Biochemist: The target is D-alanine--poly(phosphoribitol) ligase subunit 2 from a Clostridiaceae bacterium: MYQLSEEQKNTLDELILEICEEEEVINNPDLDWFELDYMDSLSFVELIVDLSDAFDIVITPTEFEREEVSTLRKVEAIVCEKLAEKA

The starting binder is a nanobody, numbered sequentially along its chain: QVQLVESGGGLVQAGGSLRLSCAASGYTRGIRIRGWFRQAPGKEREGVAAMRLIIGKTLYADSVKGRFTISRDKGKNTVYLQMDSLKPEDTATYYCAAEQRYRKRGAELQWGQGTQVTVSS

This is the structural model for those sequences.
Amino acid sequence: MYQLSEEQKNTLDELILEICEEEEVINNPDLDWFELDYMDSLSFVELIVDLSDAFDIVITPTEFEREEVSTLRKVEAIVCEKLAEKA
Amino acid sequence: QVQLVESGGGLVQAGGSLRLSCAASGYTRGIRIRGWFRQAPGKEREGVAAMRLIIGKTLYADSVKGRFTISRDKGKNTVYLQMDSLKPEDTATYYCAAEQRYRKRGAELQWGQGTQVTVSS
Repeated sequence: MYQLSEEQKNTLDELILEICEEEEVINNPDLDWFELDYMDSLSFVELIVDLSDAFDIVITPTEFEREEVSTLRKVEAIVCEKLAEKA
Repeated sequence: QVQLVESGGGLVQAGGSLRLSCAASGYTRGIRIRGWFRQAPGKEREGVAAMRLIIGKTLYADSVKGRFTISRDKGKNTVYLQMDSLKPEDTATYYCAAEQRYRKRGAELQWGQGTQVTVSS
């Protein structure tokens, strides 16, 4: 099972924080950023592009329902899964 | 709003080097891309170099590739442009720029006041 390095985790956290602008999304991995309006559909697409570039992985916006990508824990799991697939 | 202040410009002979700095202060959240543009008298402003900050990806105009390097100092909110092998055609006012995004309002391009670079033959 792939786990992020410290550098990879910092990059993930910074990209999410850049959009949400609230440290609580990083400090509370199960906090739903769509419910709190810290992220919307457009900014999530931007996050996906940034994650794909940063980790050299492919994430398409249509492969997940909103509730599958609503928290740090869920998105981190997706990034880890994609990194494991390319290894 | 972010405030951008350039420094490091000057007069230099062809073949020489200069290092420009761009300090950001004020409201710095939402800045995703920092870059450098230049404008010679009577010409349109043109892009020179850009960096996607968190990811570190860079982009250069063809005319400066291999001679100019954009970099940053995370601790000081400062972006640099190292300019080597300078040519007279590099003479221009150099502006730093930042793409600043707002959560629900989209993005705006923010500009510094500019610093003059003059390359003599």

What is the site like?

Structural biologist: It is acidic. Target helices contribute Glu14, Glu18, Glu46, Asp50 and Asp53, alongside Thr11, Leu15, Ile19, Cys20 and Ala54. Loops add Glu21, Glu22, Asp37 and Tyr38. All structures and binding changes here are computed, not measured.

Biochemist: True or false: with Arg52His and Arg103Leu, the nanobody binds less well.

Structural biologist: True, predicted binding is far worse. In CDR2, Arg52 forms salt bridges with target Glu18 and Asp50. In CDR3, Arg103 pairs with target Glu22, hydrogen-bonds to Cys20's backbone and rests against Tyr38. The variant has no reliable pose, and either substitution could be responsible.

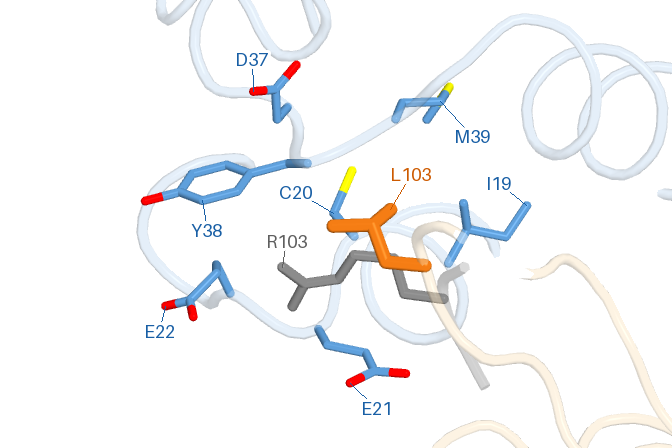
Arg103Leu near target Cys20, Glu22 and Tyr38, with the old side chain gray, the new orange and target residues blue. In every panel, a dashed line is a polar contact in that particular model; some don't hold up in repeat predictions, and the text doesn't count them.

Biochemist: Does Arg103His alone improve binding?

Structural biologist: No, predicted binding stays about level. Histidine trades arginine's contacts for packing and hydrogen bonds with target Glu21, which may compensate. Binder Ile55 also gains contact with target Asp53, and binder Lys104 with Asp37's backbone. The start remains the current lead.

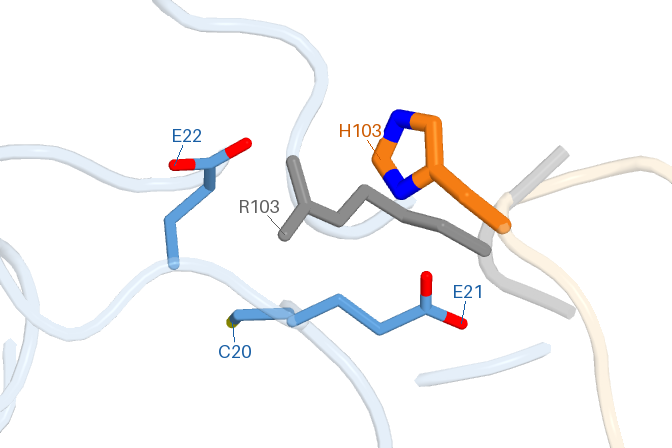
Arg103His beside target Cys20, Glu21 and Glu22.

Biochemist: Do Ile31Arg and Arg103Glu leave affinity intact?

Structural biologist: No, predicted affinity drops sharply, with no dependable pose. Ile31 in CDR1 only grazes target Glu18. Glutamate at 103 would face the acidic Glu22, so repulsion is plausible, though the two effects are inseparable.

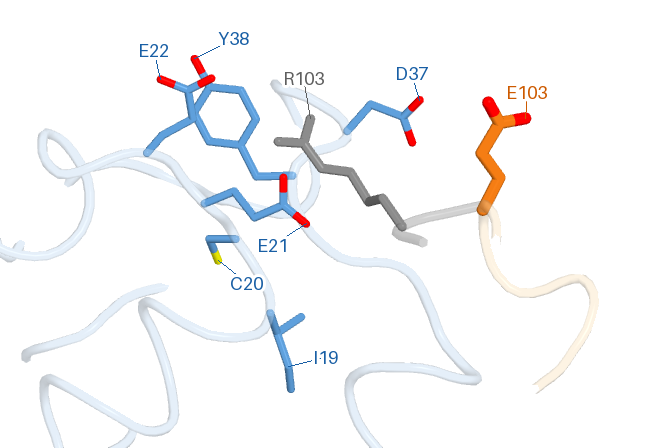
Arg103Glu near target Glu21, Glu22 and Asp37.

Biochemist: True or false: Tyr27Asn with Ile31Tyr weakens binding.

Structural biologist: True, greatly, in the prediction, and the pose becomes uncertain. In CDR1, Tyr27 has no lasting target contact and Ile31 hardly any, so contacts don't explain this.

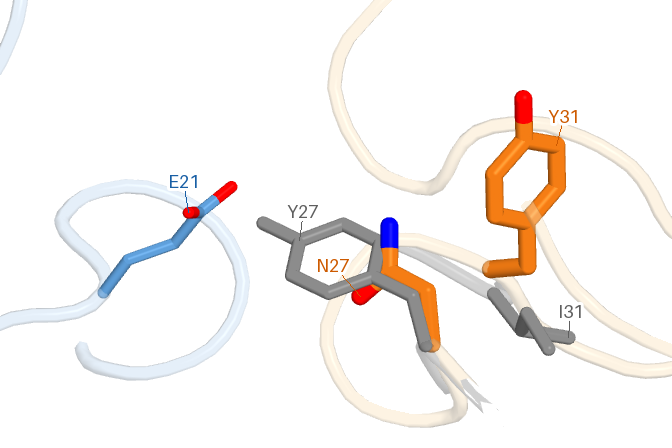
Tyr27Asn and Ile31Tyr with target Glu21.

Biochemist: Does Lys104Ser make it stick better?

Structural biologist: No, predicted binding is worse, without a trustworthy pose. This CDR3 lysine pairs with target Asp37, and serine probably lacks the charge and reach to replace it.

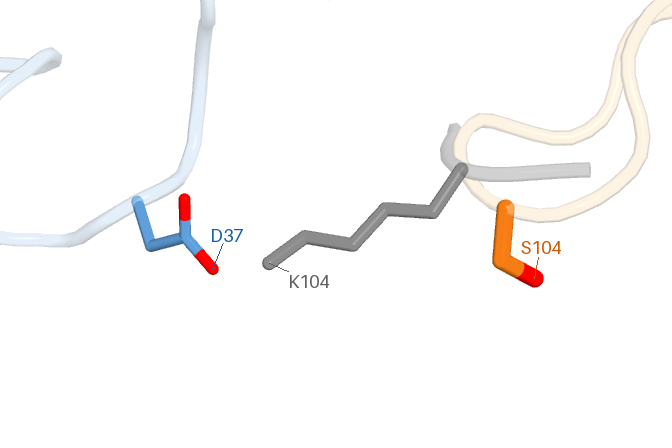
Lys104Ser near target Asp37.

Biochemist: Does affinity survive Arg52Trp with Lys57Ser?

Structural biologist: No, predicted affinity falls steeply, and no clear pose emerges. CDR2 gives up the charges that pair with target Glu18 and Asp50 from position 52, and with Asp53 from 57. That likely hurts on an acidic surface.

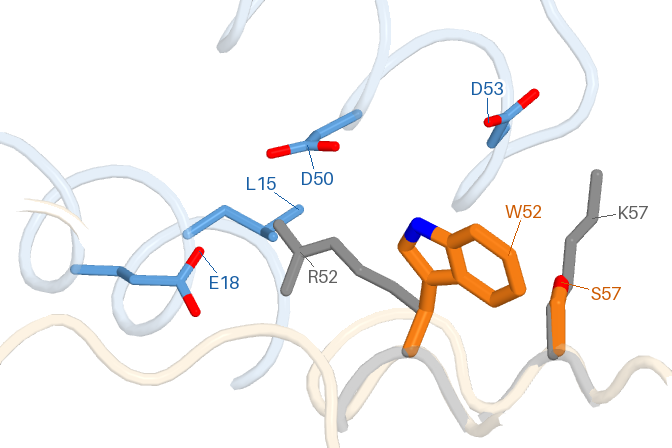
Arg52Trp and Lys57Ser near target Glu18, Asp50 and Asp53.

Biochemist: True or false: with Arg34Met and Leu109Ile, it no longer matches the current lead.

Structural biologist: False, it is predicted to bind better, and becomes the current lead. Neither 34 in CDR1 nor 109 in CDR3 steadily touches the target before or after, so contacts offer no explanation.

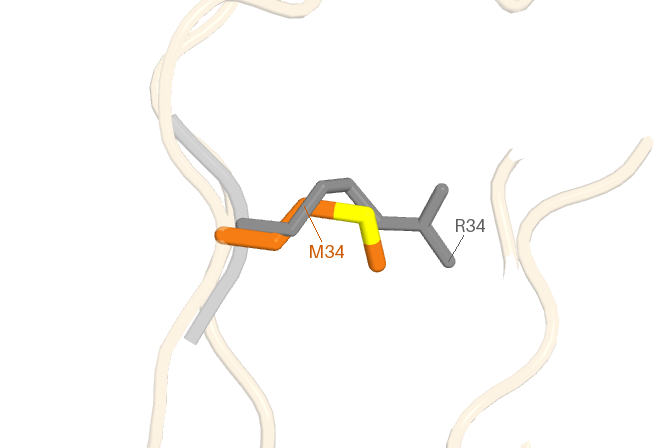
Arg34Met, with no target residue close enough to draw.

Biochemist: Do Ile31Lys and Ile55Asn strengthen binding?

Structural biologist: No, predicted binding is much weaker, with no settled pose. Ile31 is marginal to the interface, but Ile55 in CDR2 lies against target Leu15, Asp50, Asp53 and Ala54. Polar asparagine may suit Leu15 and Ala54 poorly, though this step doesn't isolate it.

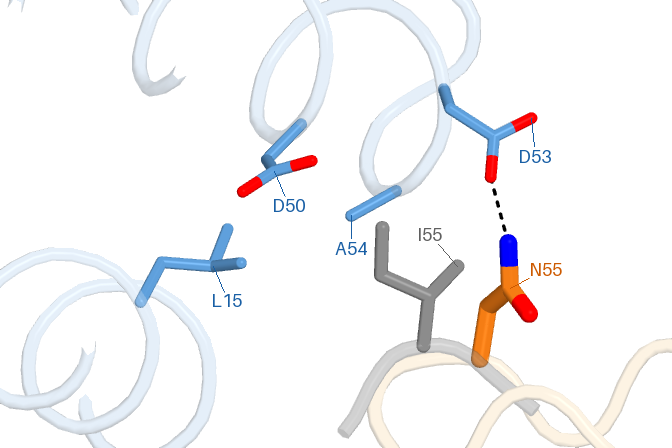
Ile55Asn near target Leu15, Asp50, Asp53 and Ala54.

Biochemist: Is affinity preserved with Ile54Phe and Ile55Asn?

Structural biologist: No, computed affinity plunges, and the pose is unreliable. Ile54 in CDR2 nestles against target Glu14, Leu15 and Glu18, so both isoleucines covering Leu15 go. Extra bulk at 54 or polarity at 55 could be the cause.

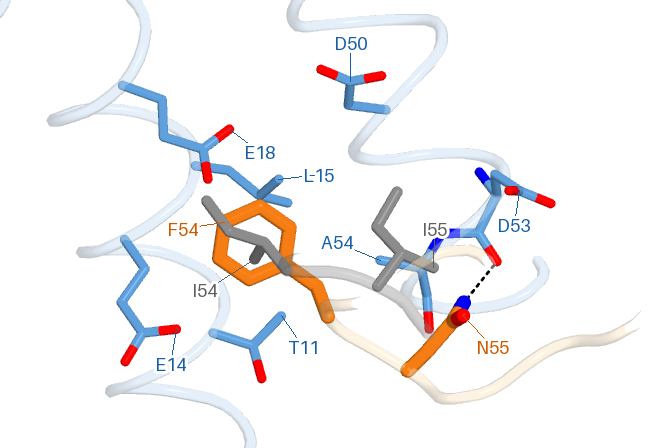
Ile54Phe and Ile55Asn around target Glu14, Leu15, Glu18 and Ala54.

Biochemist: True or false: Gly106Pro costs binding.

Structural biologist: False, predicted binding improves, and the current lead takes on the proline. Neither residue at this CDR3 position holds a target contact, but binder Arg103 regains its packing against target Tyr38. Proline restricts the backbone and may steady the loop.

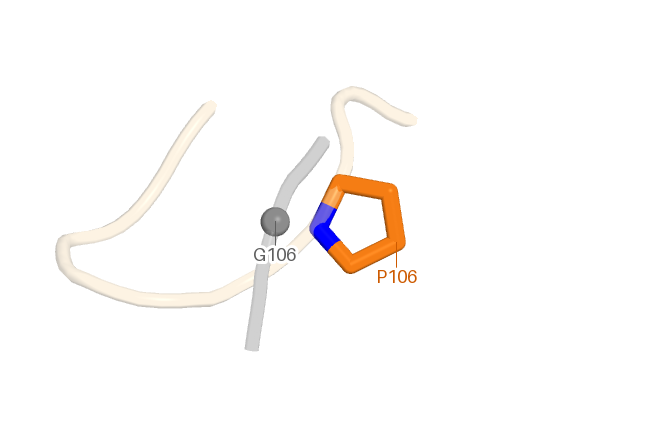
Gly106Pro, with no target residue within drawing range.

Biochemist: Does Ile54Asn tighten the grip?

Structural biologist: No, predicted binding is far poorer, with no convincing pose. Isoleucine's fit against target Leu15 and the carbon stems of Glu14 and Glu18 probably depends on its nonpolar surface and shape.

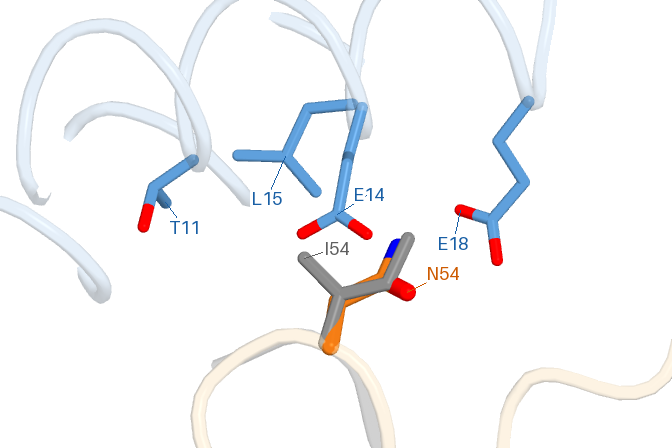
Ile54Asn near target Glu14, Leu15 and Glu18.

Biochemist: Does Arg52Tyr keep affinity intact?

Structural biologist: No, predicted affinity drops heavily, leaving the pose uncertain. Tyrosine cannot form salt bridges with target Glu18 and Asp50. A need for a long, positive side chain would fit the histidine and tryptophan variants too.

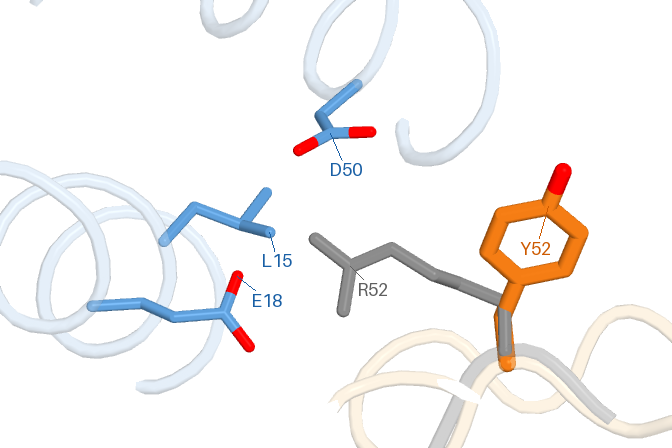
Arg52Tyr near target Glu18 and Asp50.

Biochemist: True or false: Arg29Leu with Ile55Phe binds less well than the current lead.

Structural biologist: True, far less well by prediction, and without a credible pose. In the current lead, Arg29 in CDR1 pairs with target Glu21, which leucine cannot do. Phenylalanine may also crowd Ile55's place beside target Leu15 and Ala54.

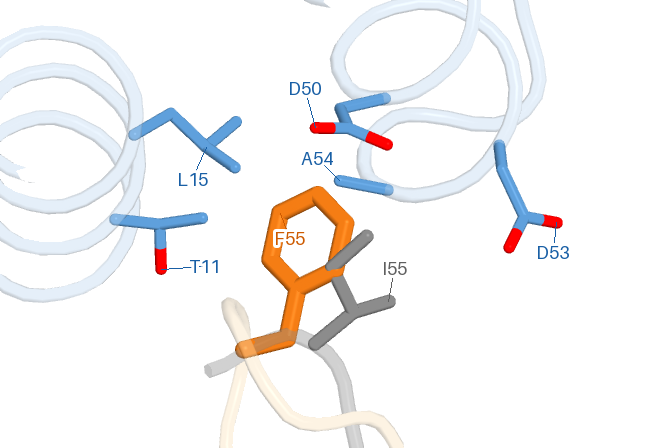
Ile55Phe near target Leu15, Asp50, Asp53 and Ala54.

Biochemist: Does Arg103Leu by itself help?

Structural biologist: No, predicted binding is far worse. Arginine here hydrogen-bonds with target Cys20 and Glu21 and leans on Tyr38, whereas leucine merely brushes Ile19, Glu21, Asp37 and Tyr38. Since histidine is tolerated, a side chain that donates hydrogen bonds seems important.

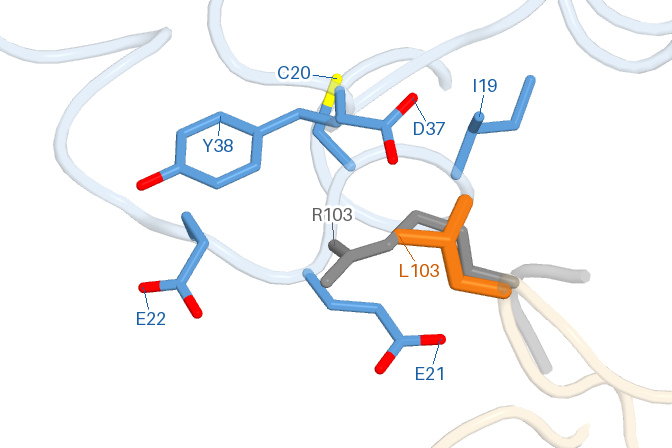
Arg103Leu among target Ile19, Cys20, Glu21, Asp37 and Tyr38.

Biochemist: Is affinity maintained with Arg29Ser?

Structural biologist: No, predicted affinity declines. The salt bridge to target Glu21 disappears, and serine makes no stable contact, presumably being too short and uncharged.

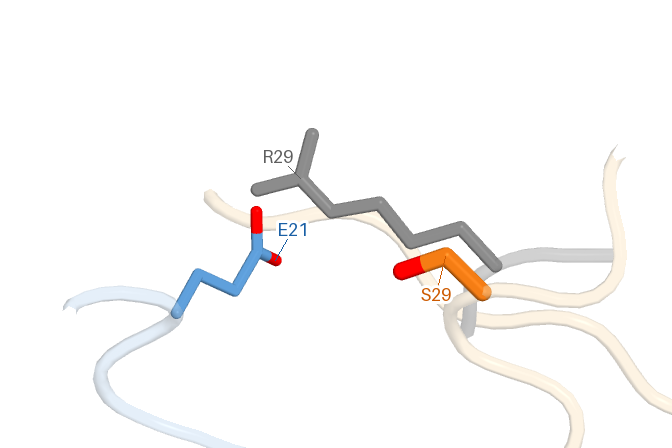
Arg29Ser near target Glu21.

Biochemist: True or false: Gln100Arg with Tyr102Phe weakens binding.

Structural biologist: False, predicted binding improves, and both CDR3 substitutions join the current lead. Phe102 packs against target Glu21, which tyrosine scarcely reaches, although binder Ile55 loses contact with target Asp50 and Asp53. Position 100 makes no steady contact either way, but added positive charge may suit this acidic target. Neither substitution can be credited alone.

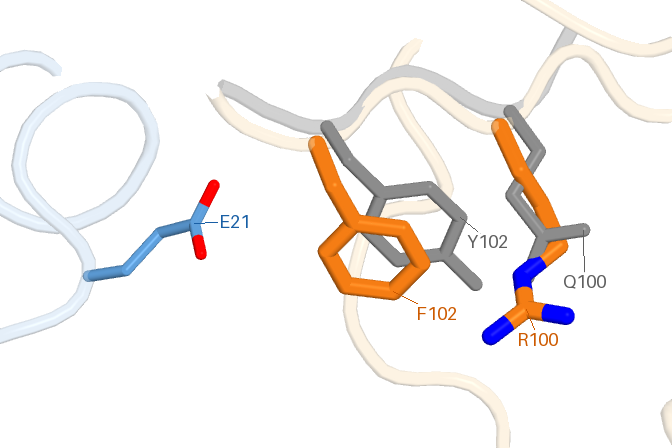
Gln100Arg and Tyr102Phe with target Glu21.

Biochemist: Which design is best overall?

Structural biologist: That last one, carrying Arg34Met, Gln100Arg, Tyr102Phe, Gly106Pro and Leu109Ile. Its interface is confidently modelled, and its predicted binding far exceeds the start's: QVQLVESGGGLVQAGGSLRLSCAASGYTRGIRIMGWFRQAPGKEREGVAAMRLIIGKTLYADSVKGRFTISRDKGKNTVYLQMDSLKPEDTATYYCAAERRFRKRPAEIQWGQGTQVTVSS

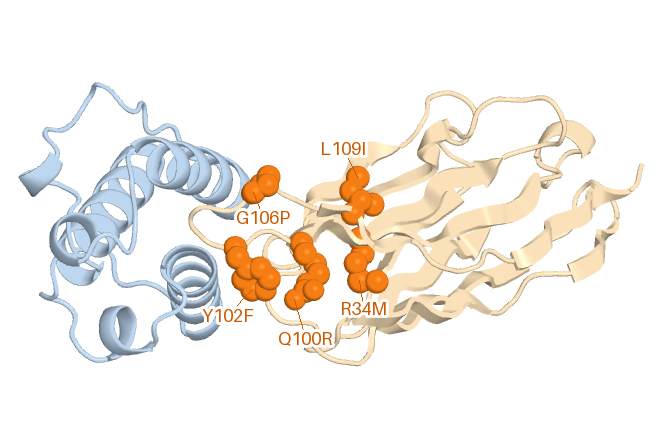
The final complex, with the target pale blue, the binder pale orange and side chains changed from the start as orange spheres.

Biochemist: What does this target want from a binder?

Structural biologist: The predictions favor long, positive side chains around a small nonpolar patch. Binder Arg52 pairs with target Glu18 and Asp50, Lys104 with Asp37, and Arg29 reaches Glu21. Binder Arg32, Lys57 and Arg101 pair with target Glu18, Asp53 and Glu46 respectively, though none is varied alone. Binder Ile54 and Ile55 cover target Leu15, Phe102 rests on Glu21, and position 103 favors a hydrogen-bond donor, arginine or histidine.

The predictions argue against removing the charges at 29, 52 or 104, or placing asparagine at 54 or leucine at 103. On evidence from paired substitutions only, they also discourage glutamate at 103, phenylalanine at 54 and replacing Ile31 or Ile55. They favor keeping the main contacts while refining the loops around them, as with Pro106.